The starting design is an 88-residue helical minibinder, modelled against a GFA family protein from Gammaproteobacteria. All structures and outcomes described here are computed predictions, and none has been tested by experiment.

Target sequence: MAKESKGSCLCGKVAITVTLNNTGLHACHCNTCRKWGGGPLFGYFHEGLIALKGKEYVSTYNSSDWAERSFCKHCGSHLLYKIKGQDIYSISAWILDDVENIHFDSQVFIDKKPAYYSLADKTEEYTEEQVLAMYASESQK

Starting design: GGGSPVAKILLIAGASQFPPSMRKLVRLIRKLVKQGLSEKEIEKRVKKFIKEEAKNYKSEKKKKEFIKMAYRHLKRLIKYYKKKFKNQ

A model of the two together, with the target as the first chain:
């Protein structure tokens, strides 16, 4: 039985409710994620609906032709990375309060990670070329 | 593709970083490496593809970004697929 998870931005003006399909945590080390958030993006993959309260405080940045990033315009907390036109997300890990059975699964763009930090957990690791190859394979869109 | 959360995460990450032209480029390189062409011949054909694909860009900024990205990945993708197919 999937459990509903709740959270909010730092100031509380944006609240999120979601039933996660997967509680696996992933990290993205790419330049875009680090520049946007001040560090690697930690997120949960989610496919499906997300309930938001305080939508008037949600601002959206079109980070590419296919994806957008949202944040609270009052406090700056980063909320969602979303594929345009689809209910497919990487939800910022740190805005959800009560995610059960969290496990750190994977690091993407590991070869783009600066040398001055490392994460201690052993995870699956994927280079830029592995990401690019998967993006090019089997996808019809 | 597998239905695993990791495969979907990789698709999302790729969609955020790479234009559709890069998918076409990767598919071409994969095909040519699988055919057993030399690195020099692959590079020649891929550089021709980059020039032709760049003509489809209306924005000069995006055109330059695609060309730069494509050349940065060209040899890396050849190496990646040669290793991948050698291990099969």
């Amino acid at each position: 039985m999937a459990k509903e998870s709740k959270g909010s931005c730092l100031c509380g003006k944006v609240a999120i409710t979601v039933t996660l399909n997967n509680t696996g945590l992933h990290a993205c080390h790419c330049n875009t994620c680090r520049k946007w958030g001040g560090g690697p993006l930690f997120g949960y993959f989610h496919e499906g609906l997300i309930a938001l309260k305080g939508k008037e405080y949600v601002s959206t940045y079109n980070s590419s032709d296919w994806a957008e990033r949202s944040f609270c315009k009052h406090c700056g907390s980063h909320l969602l990375y979303k594929i345009k036109g689809q209910d497919i997300y990487s939800i910022s890990a740190w805005i959800l309060d009560d995610v059960e059975n969290i496990h750190f699964d994977s690091q993407v763009f590991i070869d783009k990670k600066p040398a001055y930090y490392s994460l201690a957990d052993k995870t699956e690791e994927y280079t830029e070329e592995q990401v690019l190859a998967m993006y090019a394979s089997e996808s019809q869109k | 593709g597998g239905g695993s959360p990791v495969a979907k995460i990789l698709l999302i990450a790729g969609a955020s970083q790479f234009p559709p032209s890069m998918r076409k480029l990767v598919r071409l390189i994969r095909k040519l490496v699988k055919q057993g062409l030399s690195e020099k011949e692959i590079e020649k054909r891929v550089k021709k593809f980059i020039k032709e694909e760049a003509k489809n860009y209306k924005s000069e900024k995006k055109k330059k970004e695609f060309i730069k990205m494509a050349y940065r990945h060209l040899k890396r993708l050849i190496k990646y697929y040669k290793k991948k197919f050698k291990n099969q």

The binder's first helix lies across the target's strands, with I9, L10 and I12 against a largely hydrophobic surface that includes target F45, Y81, V108 and Y126. In the following loop, binder F18 sits among target F109, E128, L132 and Y135. Binder helices 2 and 4 meet a target helix running from E128 to A136, where hydrophobic side chains gather around target L132 and polar ones face target E128 and E129. Both chains have a tyrosine at position 81. Replacements always refer to the binder, and each design is made from the best design so far.

What happens when V26L in helix 2 is combined with H73K in helix 4?

Result: Predicted binding is far weaker, and the starting design stays. Binder V26 rests on target L132 and A136, while H73 touches target L132 and hydrogen bonds to E128 and E129. The new design cannot be placed reliably on the target, so its contacts are unknown. Leucine may crowd the site, or lysine may fail to match the histidine ring, but the two effects cannot be separated.

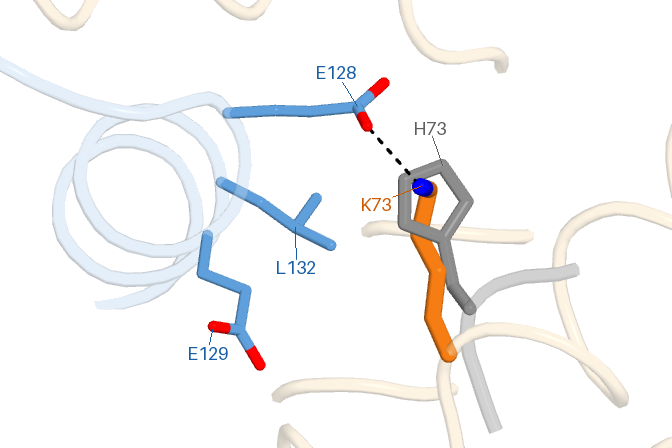
H73K beside target E128, E129 and L132, with the old side chain in gray, the new one in orange and target residues in blue. Dashes in these pictures mark polar contacts in a single prediction; the description keeps to bonds found in a majority of the models.

How does the design fare with K8Q in helix 1 and L77R in helix 4?

Result: It is predicted to bind worse and is set aside. Binder Q8 still touches target F45 but lacks the lysine's salt bridge to E47. Binder R77 forms a salt bridge with target E129, giving up the leucine's packing against E129 and L132. The new charge pair apparently does not make up for what is lost, though either replacement could be responsible.

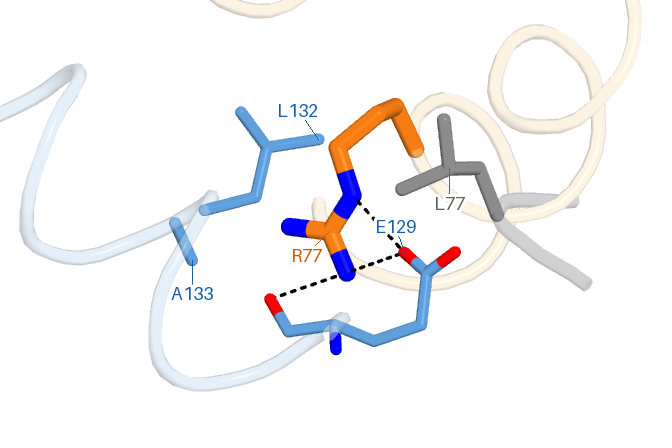
L77R with target E129, L132 and A133.

What do R23D in helix 2 and R72M in helix 4 do together?

Result: Computed binding goes down, so neither is kept. Binder D23 stays against target Y135 and A136, trading a hydrogen bond to the Y135 backbone for one to S139. Binder M72 has no lasting contact, whereas R72 pairs with target E128 while lying near the like-charged K112. Binder F18 also loses its backbone hydrogen bond to target Y135. The cost cannot be assigned to any one change.

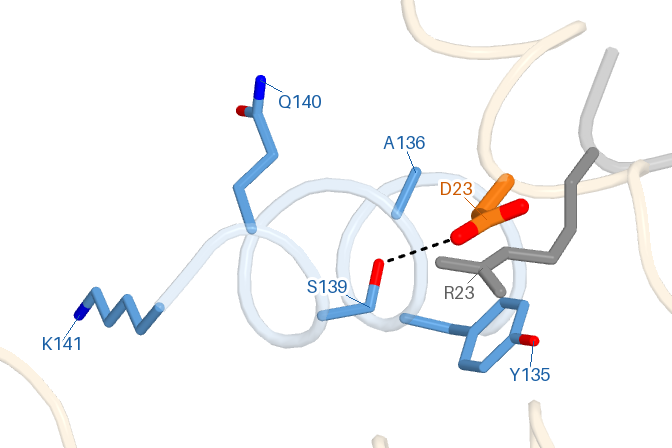
R23D near target Y135, A136 and S139.

Does I9L, in helix 1, make a difference?

Result: The replacement is predicted to be neutral, and the starting design stays. Binder I9 touches target H26 and F45. Leucine keeps H26 and exchanges F45 for V108, which binder L10 stops touching. The two similarly sized hydrophobic side chains seem to serve about equally well.

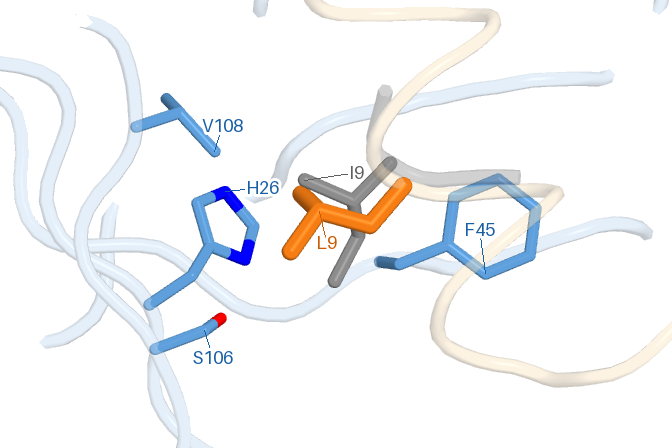
I9L among target H26, F45 and V108.

What is the effect of R76K in helix 4?

Result: Predicted binding is about the same, and the replacement is not adopted. Lysine keeps the positive charge and the packing against target E129, but loses the salt bridge to E128. This suggests that the bridge adds little, as is common for charge pairs exposed to water.

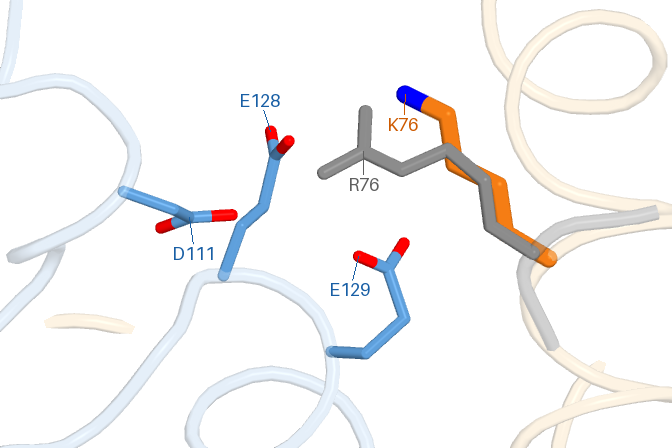
R76K beside target E128 and E129.

What follows from the neighbouring replacements L10M and L11Y in helix 1?

Result: Predicted binding is stronger, and this becomes the best design so far. Binder M10 keeps target Y126 and M134 and reaches V131 in place of V108. Binder Y11 lies against target Y135, as the leucine does. Elsewhere, binder A7 picks up target M134, and binder R72 loses its bridge to target E128. Flexible methionine may fit the hydrophobic patch better, and tyrosine may suit its aromatic neighbour, but neither is tested alone.

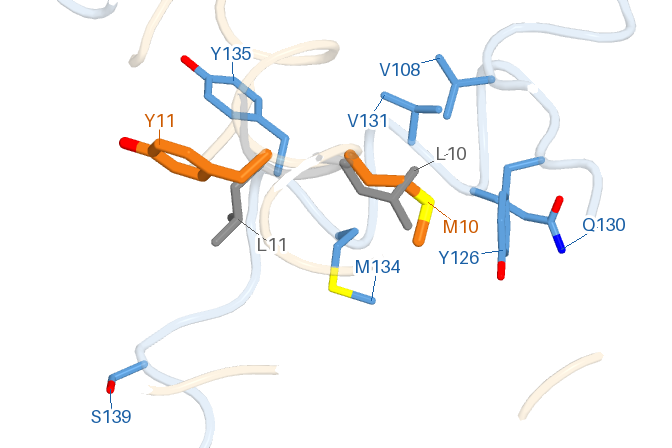
L10M and L11Y with target V108, Y126, V131, M134 and Y135.

With M10 and Y11 in place, what comes of I9H in helix 1 and Y81I in helix 4?

Result: The design is inferior by the score, and both replacements are dropped. Binder H9 only grazes target F45, where isoleucine sits against both H26 and F45. Binder I81 loses the tyrosine's faint contact with target A133. Along helix 1, V6, A7 and A13 lose contacts while M10 and Y11 gain some. A polar ring at position 9 may shift the helix, though position 81 could also contribute.

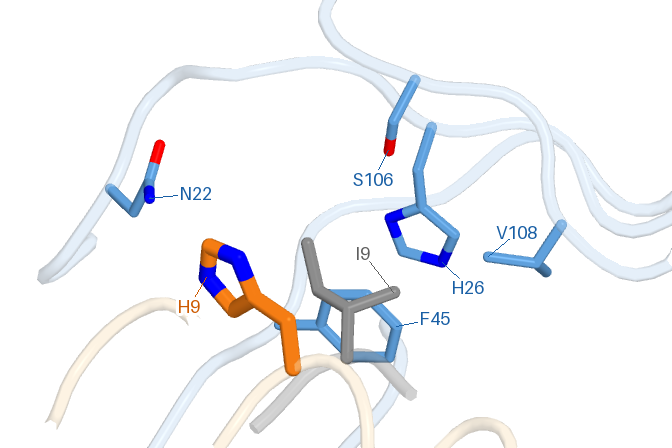
I9H near target H26, F45 and V108.

And if I9L is paired with I12F in the same helix?

Result: Computed binding goes up, and both replacements join M10 and Y11 in the best design so far. Binder L9 touches target H26 but no longer F45. Binder F12 keeps the isoleucine's packing with target F45, Y81, I83 and S90 and extends to I88 and Y89. Binder Y11 gains a hydrogen bond to target Q86, while Q17 lets go of target C30 and T32. Since I9L alone is neutral in the starting design, the likelier source of the gain is the phenylalanine ring covering more of the strand surface.

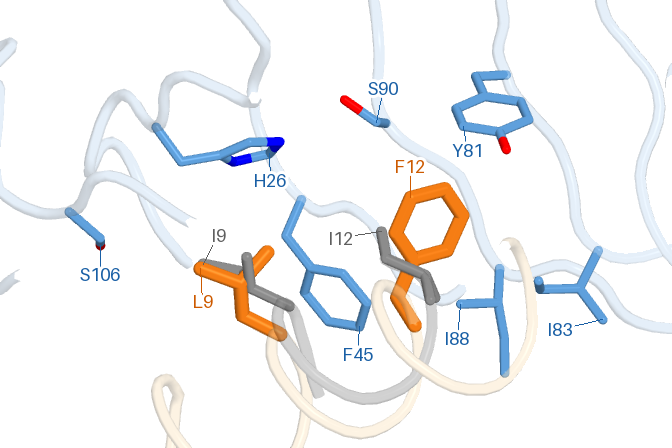
I12F and I9L with target H26, F45, Y81, I83, I88 and S90.

What does R23D do as a single replacement?

Result: Computed binding holds roughly level, and R23 stays. Aspartate keeps the packing with target Y135 and A136 and hydrogen bonds to S139 instead of the backbone of Y135 and E138. That hints at R72M as the costly half of the earlier pair, although the surrounding design differs. Yet the bridge from binder R72 to target E128, present again in the best design so far, disappears here without penalty, so that bridge alone is no explanation.

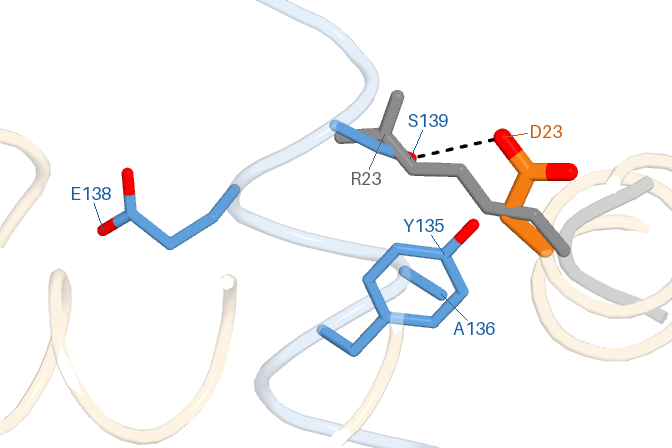
R23D beside target Y135, A136, E138 and S139.

How does helix 1 respond to P5Y and M10F?

Result: The pair is predicted to be deleterious and is not carried forward. Binder P5 only brushes target N22, whereas Y5 lies against N22 and F45 and hydrogen bonds to the G24 backbone. Binder F10 keeps target Y126, V131 and M134 but loses V108, and binder V6 comes away from target Y126. One or both rings may disturb the seating of the helix despite the added contacts.

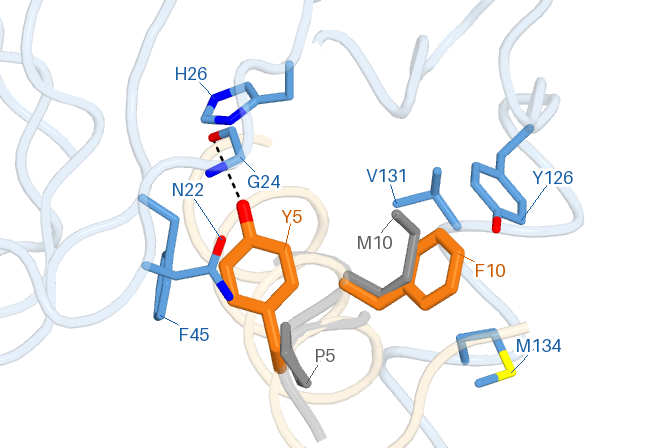
M10F and P5Y with target N22, G24, F45, Y126, V131 and M134.

What happens with M22W in helix 2?

Result: The design is predicted to bind far worse, so M22 is retained. The methionine rests against target L132, and with tryptophan no dependable binding arrangement emerges. Several binder side chains already converge on that leucine, so a large, rigid ring probably has too little room.

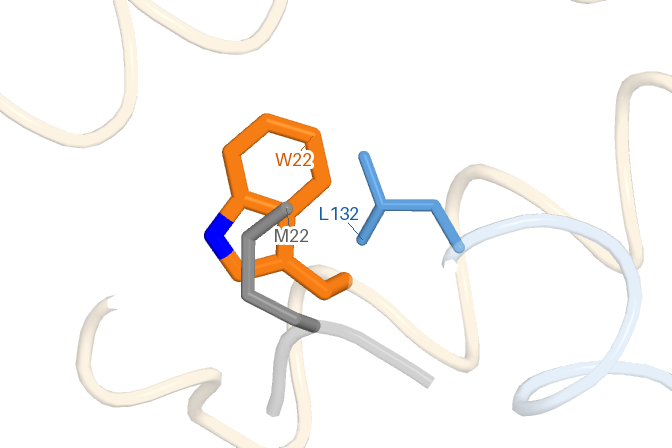
M22W next to target L132.

Where do F18Q in the loop and R27Q in helix 2 lead?

Result: Computed binding goes down sharply, and neither is kept. Binder F18 nestles among target F109, E128, L132 and Y135, and R27 touches target A136 and hydrogen bonds to its backbone. The new complex is too uncertain for its contacts to be read. Removing an aromatic ring from a hydrophobic cluster is a plausible cause, but R27Q may share the responsibility.

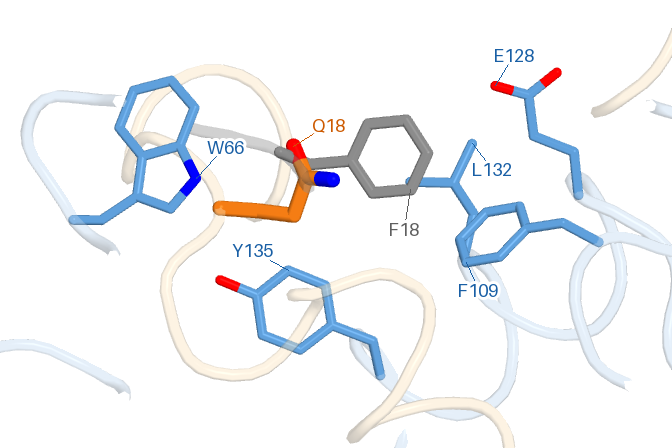
F18Q, laid onto the earlier design's pose, with target F109, E128, L132 and Y135.

What about P5W in helix 1 together with Y81D in helix 4?

Result: Predicted binding is weaker, and the best design so far is unchanged. Binder W5 spreads over target N21, N22 and F45, well beyond the proline's reach. Binder D81 loses the light touch on target A133, and R76 loses its bridge to target E128. Bulk at position 5 or a negative charge at position 81 could each be the cause.

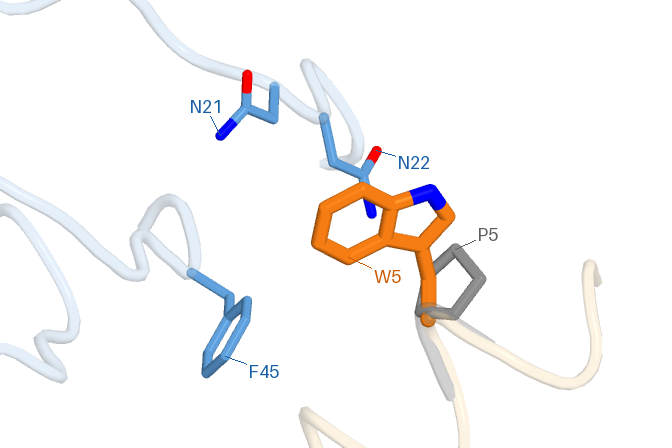
P5W with target N21, N22 and F45.

How does L9K in helix 1 compare?

Result: It is inferior by the score, and L9 stays. Lysine leaves target H26, touches F45 and forms a salt bridge with D105. Meanwhile binder M10 loses target V131, and Y11 loses target Q86 and I88. Taken with the isoleucine, leucine and histidine designs, this suggests that position 9 suits an aliphatic side chain, even with a charged partner within reach.

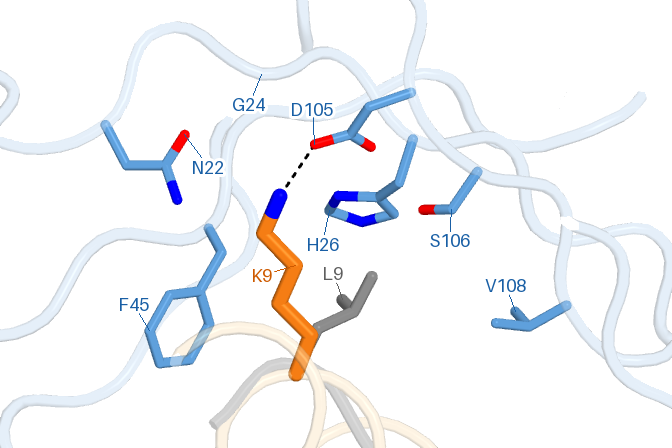
L9K among target H26, F45, D105 and V108.

What is the effect of V26A in helix 2?

Result: The replacement is predicted to be beneficial and enters the best design so far. Alanine keeps the valine's contact with target L132 and gives up A136, while binder Y81 now settles against target A133. A smaller side chain may let the binder sit more snugly on the target helix. That reading fits the earlier design containing V26L, although H73K clouds the comparison.

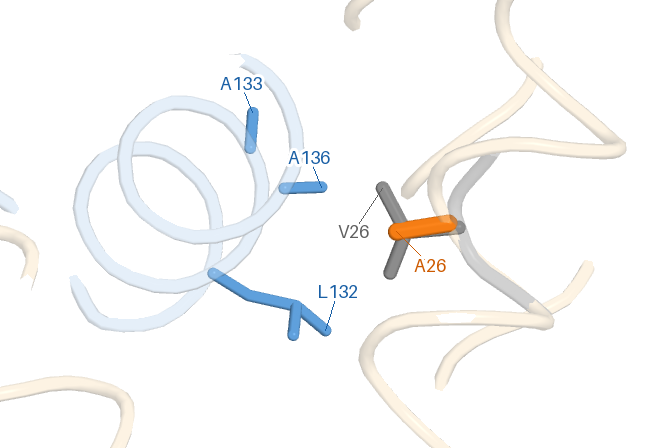
V26A beside target L132, A133 and A136.

With A26 in place, what does Y81F in helix 4 change?

Result: Predicted binding is essentially unchanged, and the tyrosine stays. Both rings lie against target A133, so the hydroxyl appears to matter little. Elsewhere, binder R30 gains a hydrogen bond to target S137, and R23 loses its packing with target A136.

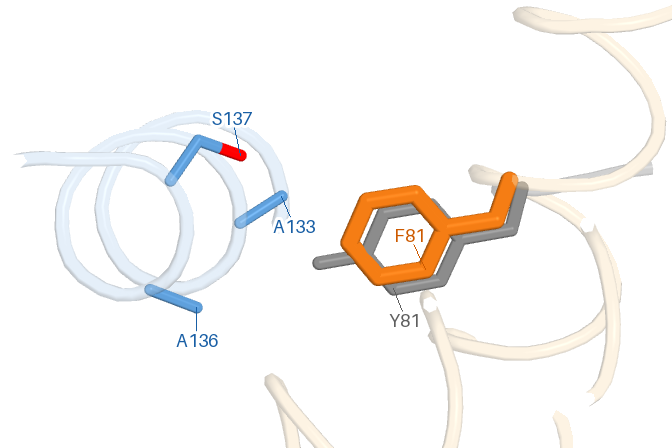
Binder Y81F with target A133, A136 and S137.

The best design overall carries I9L, L10M, L11Y, I12F and V26A. It is predicted to bind far better than the starting design, and its interface is modelled with confidence.

Final design: GGGSPVAKLMYFAGASQFPPSMRKLARLIRKLVKQGLSEKEIEKRVKKFIKEEAKNYKSEKKKKEFIKMAYRHLKRLIKYYKKKFKNQ

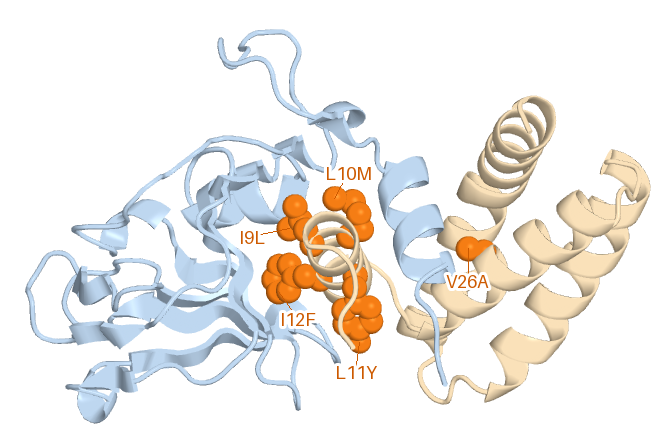
The whole final complex, with the target in pale blue, the binder in pale orange and the side chains that differ from the start as orange spheres.

On the target's strands, the predictions favor a hydrophobic face on binder helix 1. That means leucine or isoleucine at 9 against target H26, methionine at 10 among target V108, Y126, V131 and M134, tyrosine at 11 by target Q86 and Y135, and phenylalanine at 12 over target F45, Y81 and I88. The support for the last three comes from paired replacements.

Around target L132, they favor a close hydrophobic fit from binder F18, M22 and L77, with a small alanine at 26 and with H73 adding a hydrogen bond to target E129. There is more freedom nearby: the binder accepts arginine or aspartate at 23, arginine or lysine at 76, and tyrosine or phenylalanine at 81.

The predictions argue against tryptophan at binder position 22 and lysine at 9. Less certainly, because the evidence comes from pairs, they disfavor large rings at 5, extra bulk at 26, and polar side chains at 18 or 77. The designs that gain a salt bridge while giving up hydrophobic packing are predicted to bind worse, so that packing is the thing to preserve.